# A nanobody against an NTF2 domain-containing protein

The starting design is a 122-residue nanobody that sits against helices of an NTF2 domain-containing protein, with CDR3 reaching onto neighboring strands.

Target sequence: MDPDAVAKAFVEHYYSTFDANRSGLANLYRESSMMTFEGQKGSQGIVAKLTSLPFQQCKHSITTVDCQPTGPAGGMLVFVSGNLQLVGEQRALKFSQTFHLMSTLQGDVYVLNDIYRLNHA

Starting nanobody: QVQLVESGGGLVQAGGSLRLSCAASGRTDGILAMGWFRQAPGKERDIVAAILNISGDAYYADSVKGRFTISRDNAKNTVYLQMNSLKPEDTAVYYCNAVSLYSILRPGAGSWGQGTQVTVSS

In silico complex, binder last:
Amino acid sequence: MDPDAVAKAFVEHYYSTFDANRSGLANLYRESSMMTFEGQKGSQGIVAKLTSLPFQQCKHSITTVDCQPTGPAGGMLVFVSGNLQLVGEQRALKFSQTFHLMSTLQGDVYVLNDIYRLNHA
Amino acid sequence: QVQLVESGGGLVQAGGSLRLSCAASGRTDGILAMGWFRQAPGKERDIVAAILNISGDAYYADSVKGRFTISRDNAKNTVYLQMNSLKPEDTAVYYCNAVSLYSILRPGAGSWGQGTQVTVSS
Repeated sequence: MDPDAVAKAFVEHYYSTFDANRSGLANLYRESSMMTFEGQKGSQGIVAKLTSLPFQQCKHSITTVDCQPTGPAGGMLVFVSGNLQLVGEQRALKFSQTFHLMSTLQGDVYVLNDIYRLNHA
Repeated sequence: QVQLVESGGGLVQAGGSLRLSCAASGRTDGILAMGWFRQAPGKERDIVAAILNISGDAYYADSVKGRFTISRDNAKNTVYLQMNSLKPEDTAVYYCNAVSLYSILRPGAGSWGQGTQVTVSS
């Protein structure tokens, strides 16, 4: 599978899970993972933070997915842009998100670094 | 964890058509994408086509665009490769591949089928 298709498959999975039941993202984060959400950094309880956001029903619509392999460790940098539609809101918000994906020795993928930005801040 | 079984290969004249099938069983709920690869004698295994599990978006190698179509059954356990306008250069063993979350960063990894021979005579 070429790298672009791999990145798109990951992105499709991530946001479908996020929008449907974001607690299902738990297996993508490790204790070493760090997320910055709208400028707030955290490494503990990332999925709990996502489930506590003030919008439970939403839909991400993806516009672009770019990827680059990172360093000798075999990771992948993935940049996503698109729109976030919140239920009950008239306008979609523009968002971007950057993932640094890594593999464990067993081959499981996880998100080491995660930066999420709505384009209003 | 996922078993893949290819079928539909055979001998066909140049310009002809074949339809390959790949049935997935086992732990199919973890599959993110499925695809077809081919390997001609003495060559590396090359990607032919891939299809994303949720959207159904398809991707093709340049050498097969417009001639081959990948599709997915509504039940999501079987993918097909419709091969039209076949050329002798398409002769290869065709392998089905399924990529899951645990194999996604290693594009040669994942579950593979046994392969099905396609031979295109001139």

Numbering runs sequentially along each chain, without an antibody scheme. The structures are computed, so every effect on binding is a prediction rather than a measurement.

Binder Ala33, Ile47, Ala50 and Val99 surround target Met1. CDR2 lies along target Lys8, Ala9 and Glu12, while binder Leu32 and Leu101 meet target His13. Binder Ile104 and Leu105 cover a largely nonpolar surface around target Val109. Each candidate changes the incumbent, the best binder so far.

## Around target Met1 and Lys8

Candidate 1 changes alanine 33 to valine in CDR1 and aspartate 57 to glutamate in CDR2. Predicted affinity increases sharply, and both changes carry forward. Val33 keeps the contact with target Met1 and offers more nonpolar surface. Asp57 has no stable partner, whereas the longer Glu57 forms a salt bridge with target Lys8, though it also approaches the like-charged Glu12. This comparison cannot divide the credit.

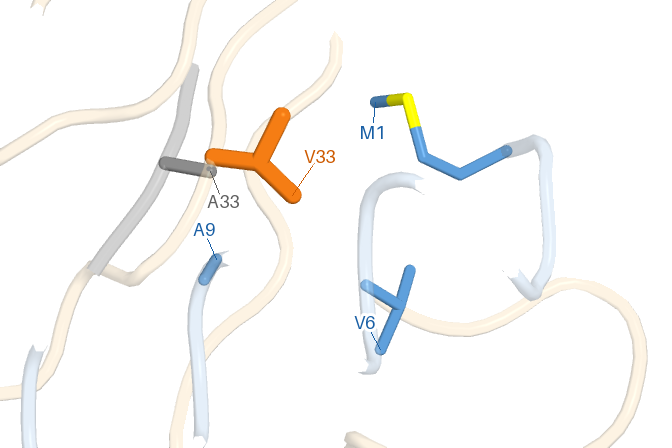
Alanine 33 to valine, with the old side chain gray, the new one orange, and target Met1, Val6 and Ala9 blue. Throughout, dashed lines are the polar contacts of just the one model drawn; the description keeps to bonds found in a majority of the models.

Candidate 2 returns valine 33 to alanine. Predicted affinity decreases steeply, so Val33 stays. Alanine only grazes target Met1 and Ala9, and binder Leu32 and Leu101 lose target Phe10. Since Glu57 is still present, valine itself matters, probably by filling space beside the methionine.

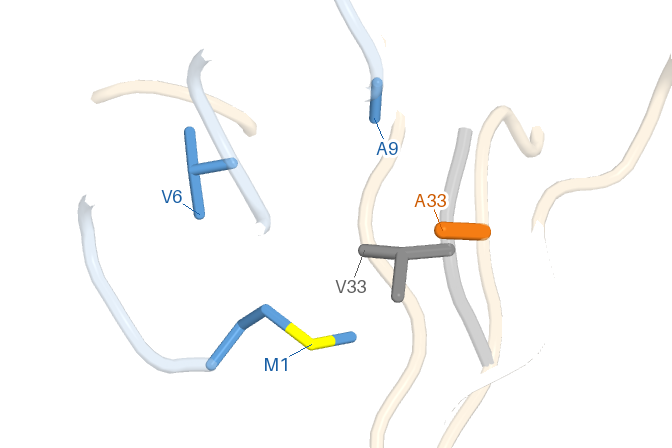
Valine 33 to alanine beside target Met1, Val6 and Ala9.

Candidate 3 changes asparagine 97 to leucine at the base of CDR3. The result is a large decrease in predicted affinity, and the incumbent stands. Asn97 rests against target Met1, but the variant cannot be placed reliably. Leucine may fit poorly here, or the loop may need the polar amide.

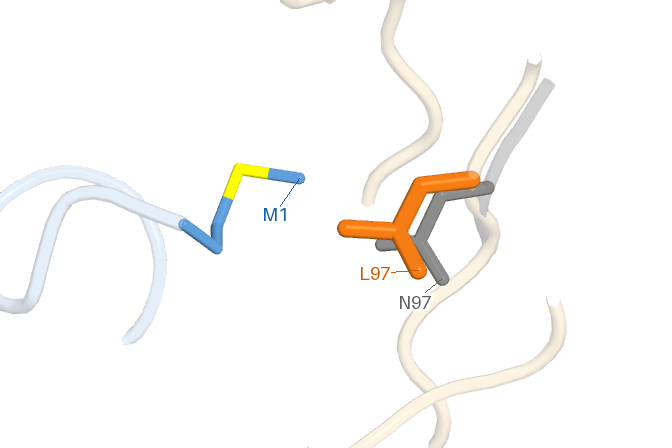
Asparagine 97 to leucine beside target Met1.

## The nonpolar surface around target Val6 and Phe10

Candidate 4 changes isoleucine 104 to leucine in CDR3. Predicted affinity increases, making this the incumbent. Leu104 keeps target Val6 and Val109 but gives up Phe10, and binder Leu101 stops packing against target Val109. These losses do not explain the gain; moving the side-chain branch outward may simply ease the fit.

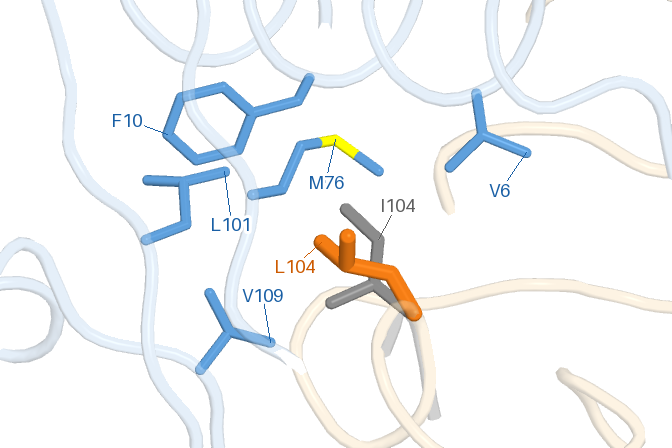
Isoleucine 104 to leucine among target Val6, Phe10, Met76, Leu101 and Val109.

Candidate 5 combines leucine 32 to tyrosine, valine 33 to glycine, tyrosine 102 to asparagine and leucine 104 to glycine. Predicted affinity decreases greatly, and none is kept. No dependable pose emerges. The glycines remove side chains that cover target Met1, Val6 and Val109, a plausible cost, though no change is isolated.

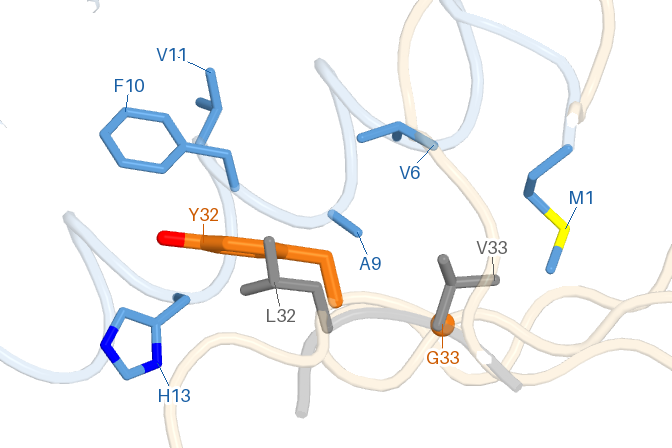
Leucine 32 to tyrosine and valine 33 to glycine, overlaid on the earlier pose near target Met1, Ala9, Phe10 and His13.

Candidate 6 changes arginine 27 to glutamate, leucine 32 to phenylalanine, isoleucine 54 to valine and leucine 104 to proline. A steep decrease in predicted affinity rules it out, and its placement is uncertain. In the incumbent, CDR1's Arg27 pairs with target Asp108, which glutamate would tend to repel. Proline could also distort CDR3.

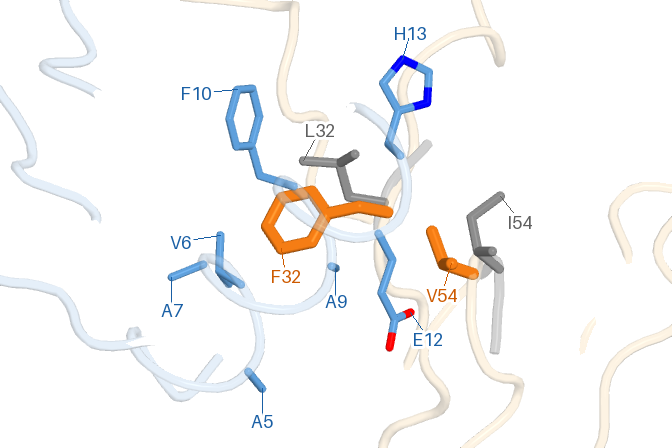
Leucine 32 to phenylalanine and isoleucine 54 to valine, overlaid on the earlier pose near target Ala9, Phe10, Glu12 and His13.

## The target's strands and adjoining helix

Candidate 7 changes serine 103 to glycine in CDR3. Predicted affinity is essentially unchanged, so the incumbent remains. A glancing contact with target Gly107 becomes a hydrogen bond between backbones, and binder Tyr102 bonds to the backbone of target Gln106. Losses elsewhere may offset this: binder Leu32 leaves target Ala9 and Phe10, and binder Val99 leaves target Met1.

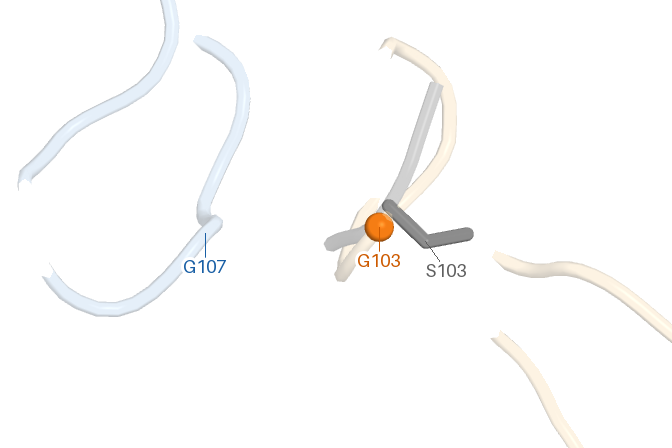
Serine 103 to glycine beside target Gly107.

Candidate 8 changes valine 33, isoleucine 54 and valine 99 to leucine, and arginine 106 to glutamate. Predicted affinity decreases, and the set is dropped. Leu33 reaches beyond target Met1 to Ala5 and Val6, and the Leu54 backbone bonds to target Glu12. However, Leu99 loses target Val6, and Glu106 lacks arginine's hydrogen bond to the backbone of target Gln106. Which change costs most is unresolved.

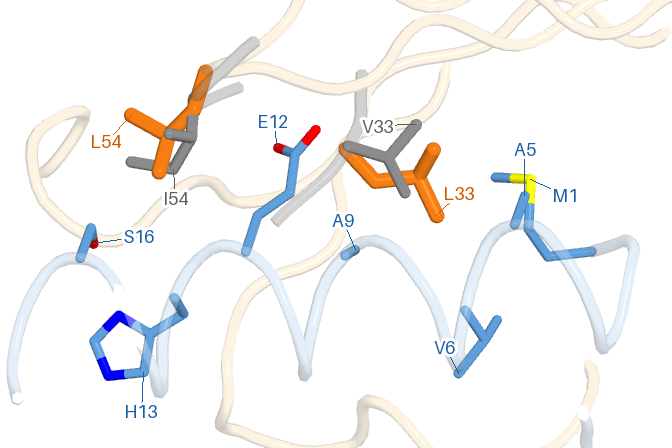
Valine 33 to leucine and isoleucine 54 to leucine near target Met1, Ala5, Val6 and Glu12.

Candidate 9 pairs serine 55 to isoleucine with leucine 105 to isoleucine. Predicted affinity decreases sharply, and neither is retained. The variant has no trustworthy pose. Ile55 lacks the hydroxyl that can bond to target Glu12, while Ile105 may fit poorly where leucine lies against target Met76, Leu101, Met102 and Val109.

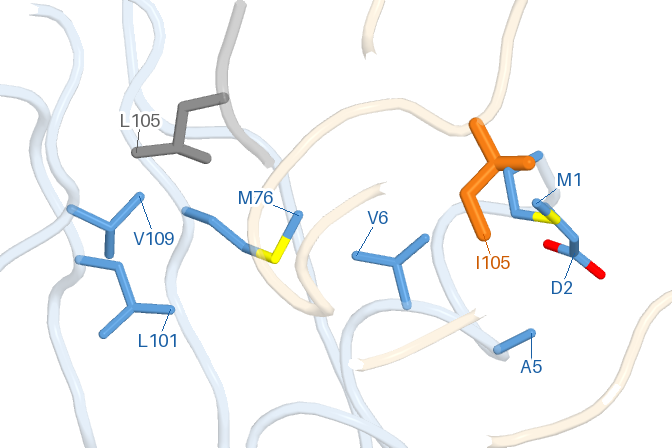
Leucine 105 to isoleucine, overlaid on the earlier pose near target Val6, Met76, Leu101 and Val109.

## The helix face at target Glu12 and His13

Candidate 10 changes leucine 32 to tryptophan, serine 55 to glycine, leucine 101 to phenylalanine and arginine 106 to lysine. The decrease in predicted affinity is large, and the incumbent holds. With no reliable placement, explanations are tentative: the rings may crowd target Phe10 and His13, which both leucines touch, and glycine removes the hydroxyl facing target Glu12.

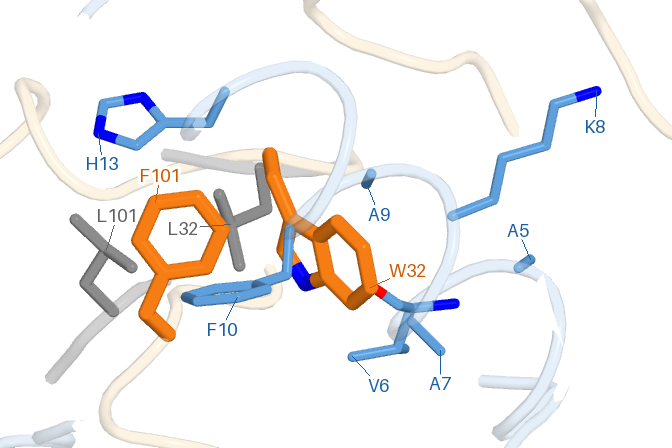
Leucine 101 to phenylalanine and leucine 32 to tryptophan, overlaid on the earlier pose near target Ala9, Phe10 and His13.

Candidate 11 changes only leucine 32 to valine. Predicted affinity decreases greatly, so leucine stays. Leu32 lies against target Ala9, Phe10 and His13, whereas the variant finds no convincing pose. Valine is also nonpolar, which suggests that reach and shape matter here.

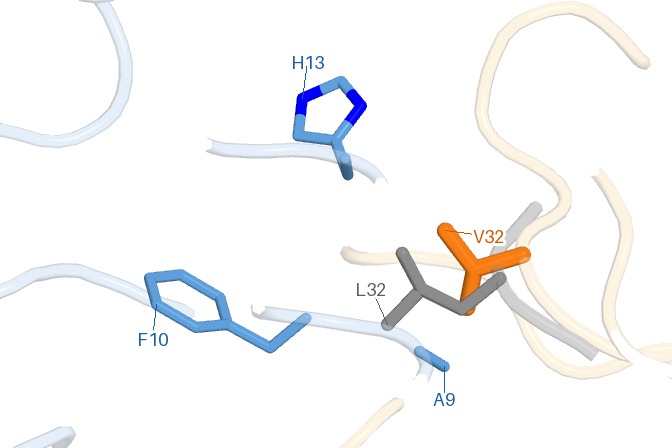
Leucine 32 to valine beside target Ala9, Phe10 and His13.

Candidate 12 changes leucine 32 to isoleucine and methionine 34 to glutamine in CDR1. Again predicted affinity decreases steeply, and both are discarded. The pose is unresolved. Isoleucine's earlier branch may suit the target helix poorly. Met34 only brushes target Met1, so a polar replacement might instead disturb the nanobody's own core.

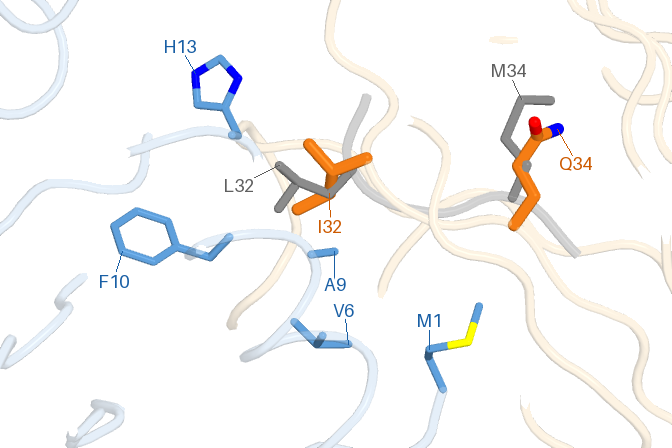
Leucine 32 to isoleucine and methionine 34 to glutamine near target Met1, Ala9, Phe10 and His13.

Candidate 13 joins isoleucine 54 to phenylalanine with tyrosine 102 to alanine. A large decrease in predicted affinity leaves the incumbent in place. The variant cannot be positioned with confidence. A ring may be too bulky beside target Glu12, or Tyr102 may matter more than its faint contact with target Gly107 and Asp108 suggests.

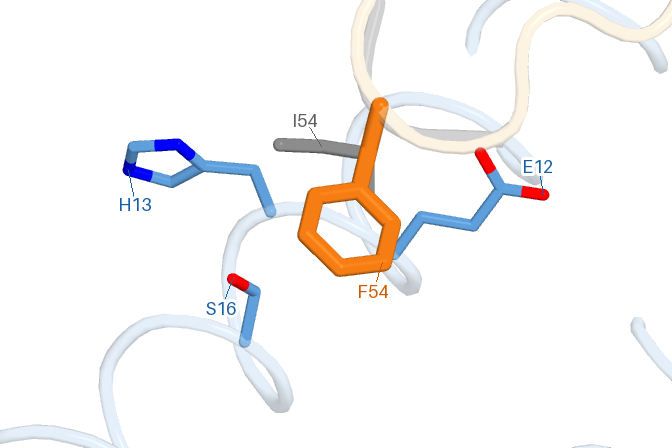
Isoleucine 54 to phenylalanine, overlaid on the earlier pose near target Glu12, His13 and Ser16.

Candidate 14 changes leucine 101 to glycine in CDR3. Predicted affinity decreases sharply, and the change is rejected. Binder Leu101 touches target Phe10 and His13 and shares a backbone hydrogen bond with target Val109; the variant has no settled pose. Glycine removes the packing surface and probably loosens that backbone.

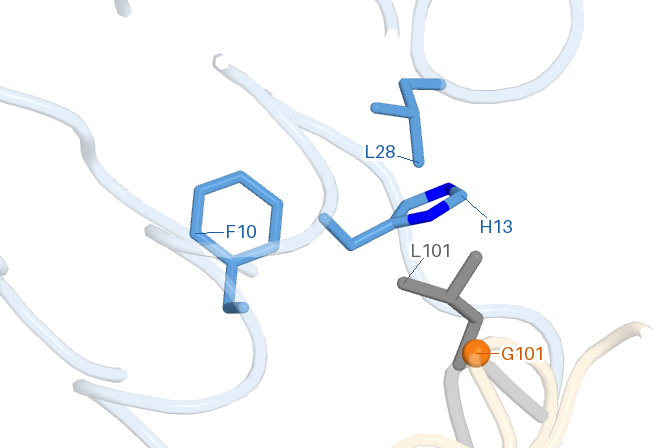
Leucine 101 to glycine beside target Phe10, His13 and Leu28.

Candidate 15 changes isoleucine 54 to lysine and arginine 106 to glutamine. The pair greatly decreases predicted affinity and is set aside. Lysine might seem a natural partner for target Glu12, but no credible pose supports a salt bridge. Losing isoleucine's packing there, or arginine's bond to target Gln106, could be responsible.

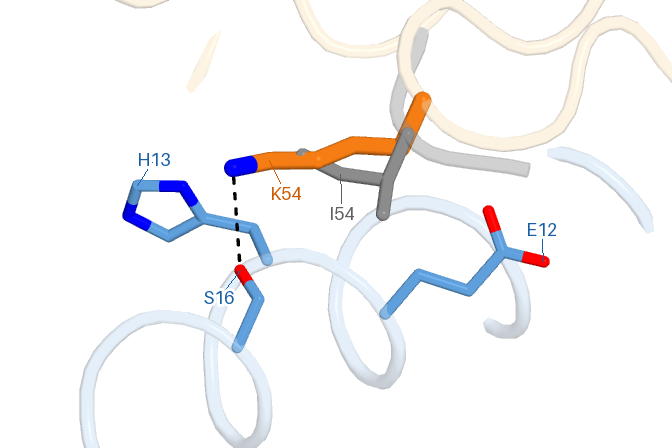
Isoleucine 54 to lysine beside target Glu12, His13 and Ser16.

Candidate 16 changes leucine 32 to proline, glycine 35 to asparagine, leucine 52 to phenylalanine and serine 55 to tyrosine. Predicted affinity decreases steeply, and nothing carries forward. Its placement is unreliable. Proline and asparagine may strain CDR1, while the rings may crowd the helix where binder Leu52 meets target Ala5 and Lys8 and binder Ser55 bonds to target Glu12.

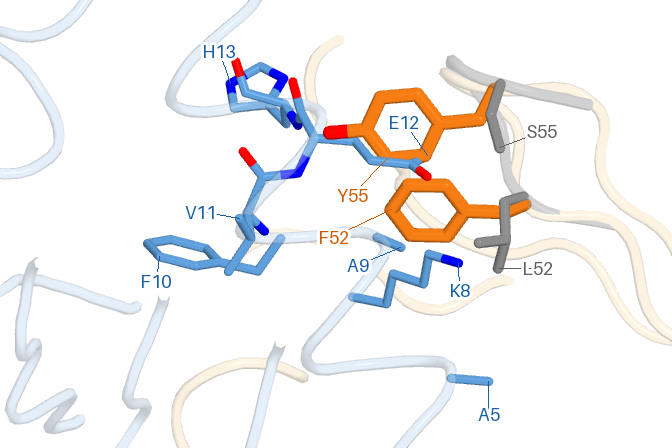
Serine 55 to tyrosine and leucine 52 to phenylalanine, overlaid on the earlier pose near target Ala5, Lys8 and Glu12.

Candidate 17 changes isoleucine 54 to leucine, tyrosine 102 to lysine, serine 103 to glycine and alanine 109 to glycine. Predicted affinity increases greatly, and this becomes the incumbent. Lys102 turns a marginal contact with target Asp108 into a salt bridge, and Gly103 forms a backbone hydrogen bond with target Gly107. Leu54 still rests on target Glu12, while position 109 remains without a steady partner. Elsewhere, binder Glu57 no longer sits close to target Glu12, and binder Leu32 loses target Ala9 and Phe10. The salt bridge is an appealing explanation, since Gly103 alone is neutral, but the gain belongs to the whole set.

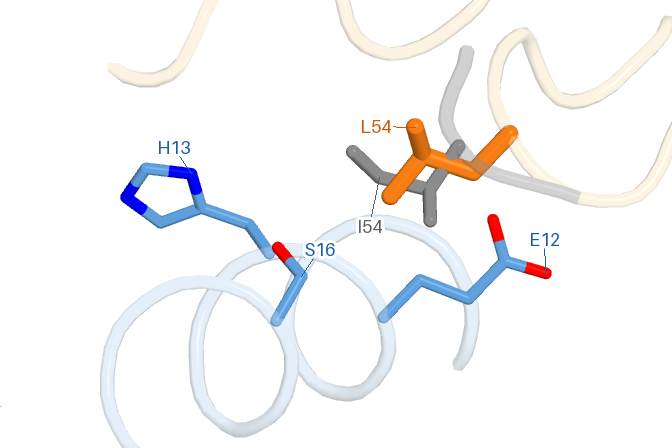
Isoleucine 54 to leucine beside target Glu12, His13 and Ser16.

## The whole interface

Candidate 17 is the best design overall, with predicted affinity far above the start. It carries Val33, Leu54, Glu57, Lys102, Gly103, Leu104 and Gly109.

Final nanobody: QVQLVESGGGLVQAGGSLRLSCAASGRTDGILVMGWFRQAPGKERDIVAAILNLSGEAYYADSVKGRFTISRDNAKNTVYLQMNSLKPEDTAVYYCNAVSLKGLLRPGGGSWGQGTQVTVSS

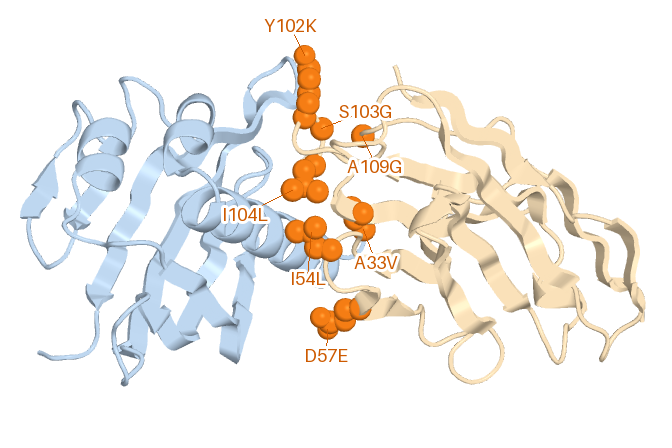
The final complex, with the target pale blue, the binder pale orange and side chains that differ from the start as orange spheres.

The predictions favor closely fitted aliphatic side chains on the binder: Val33 against target Met1, Leu32 and Leu101 against target His13, and Leu104 against target Val6. Single changes support each of these, and also favor asparagine over leucine at binder position 97. Binder Leu52 and Leu54 on the helix and Leu105 on the strands extend the packing, though their evidence comes from combined changes.

Around this center, the favored design places complementary polar groups: binder Ser55 at target Glu12, binder Glu57 at target Lys8, binder Lys102 at target Asp108, and binder Gly103 and Arg106 at the target backbone. None is shown to increase predicted affinity alone.

The predictions argue against shrinking binder positions 32, 33 or 101. Less specifically, they disfavor combinations that put aromatic rings against the helix, or glycine or proline in place of the contacting leucines.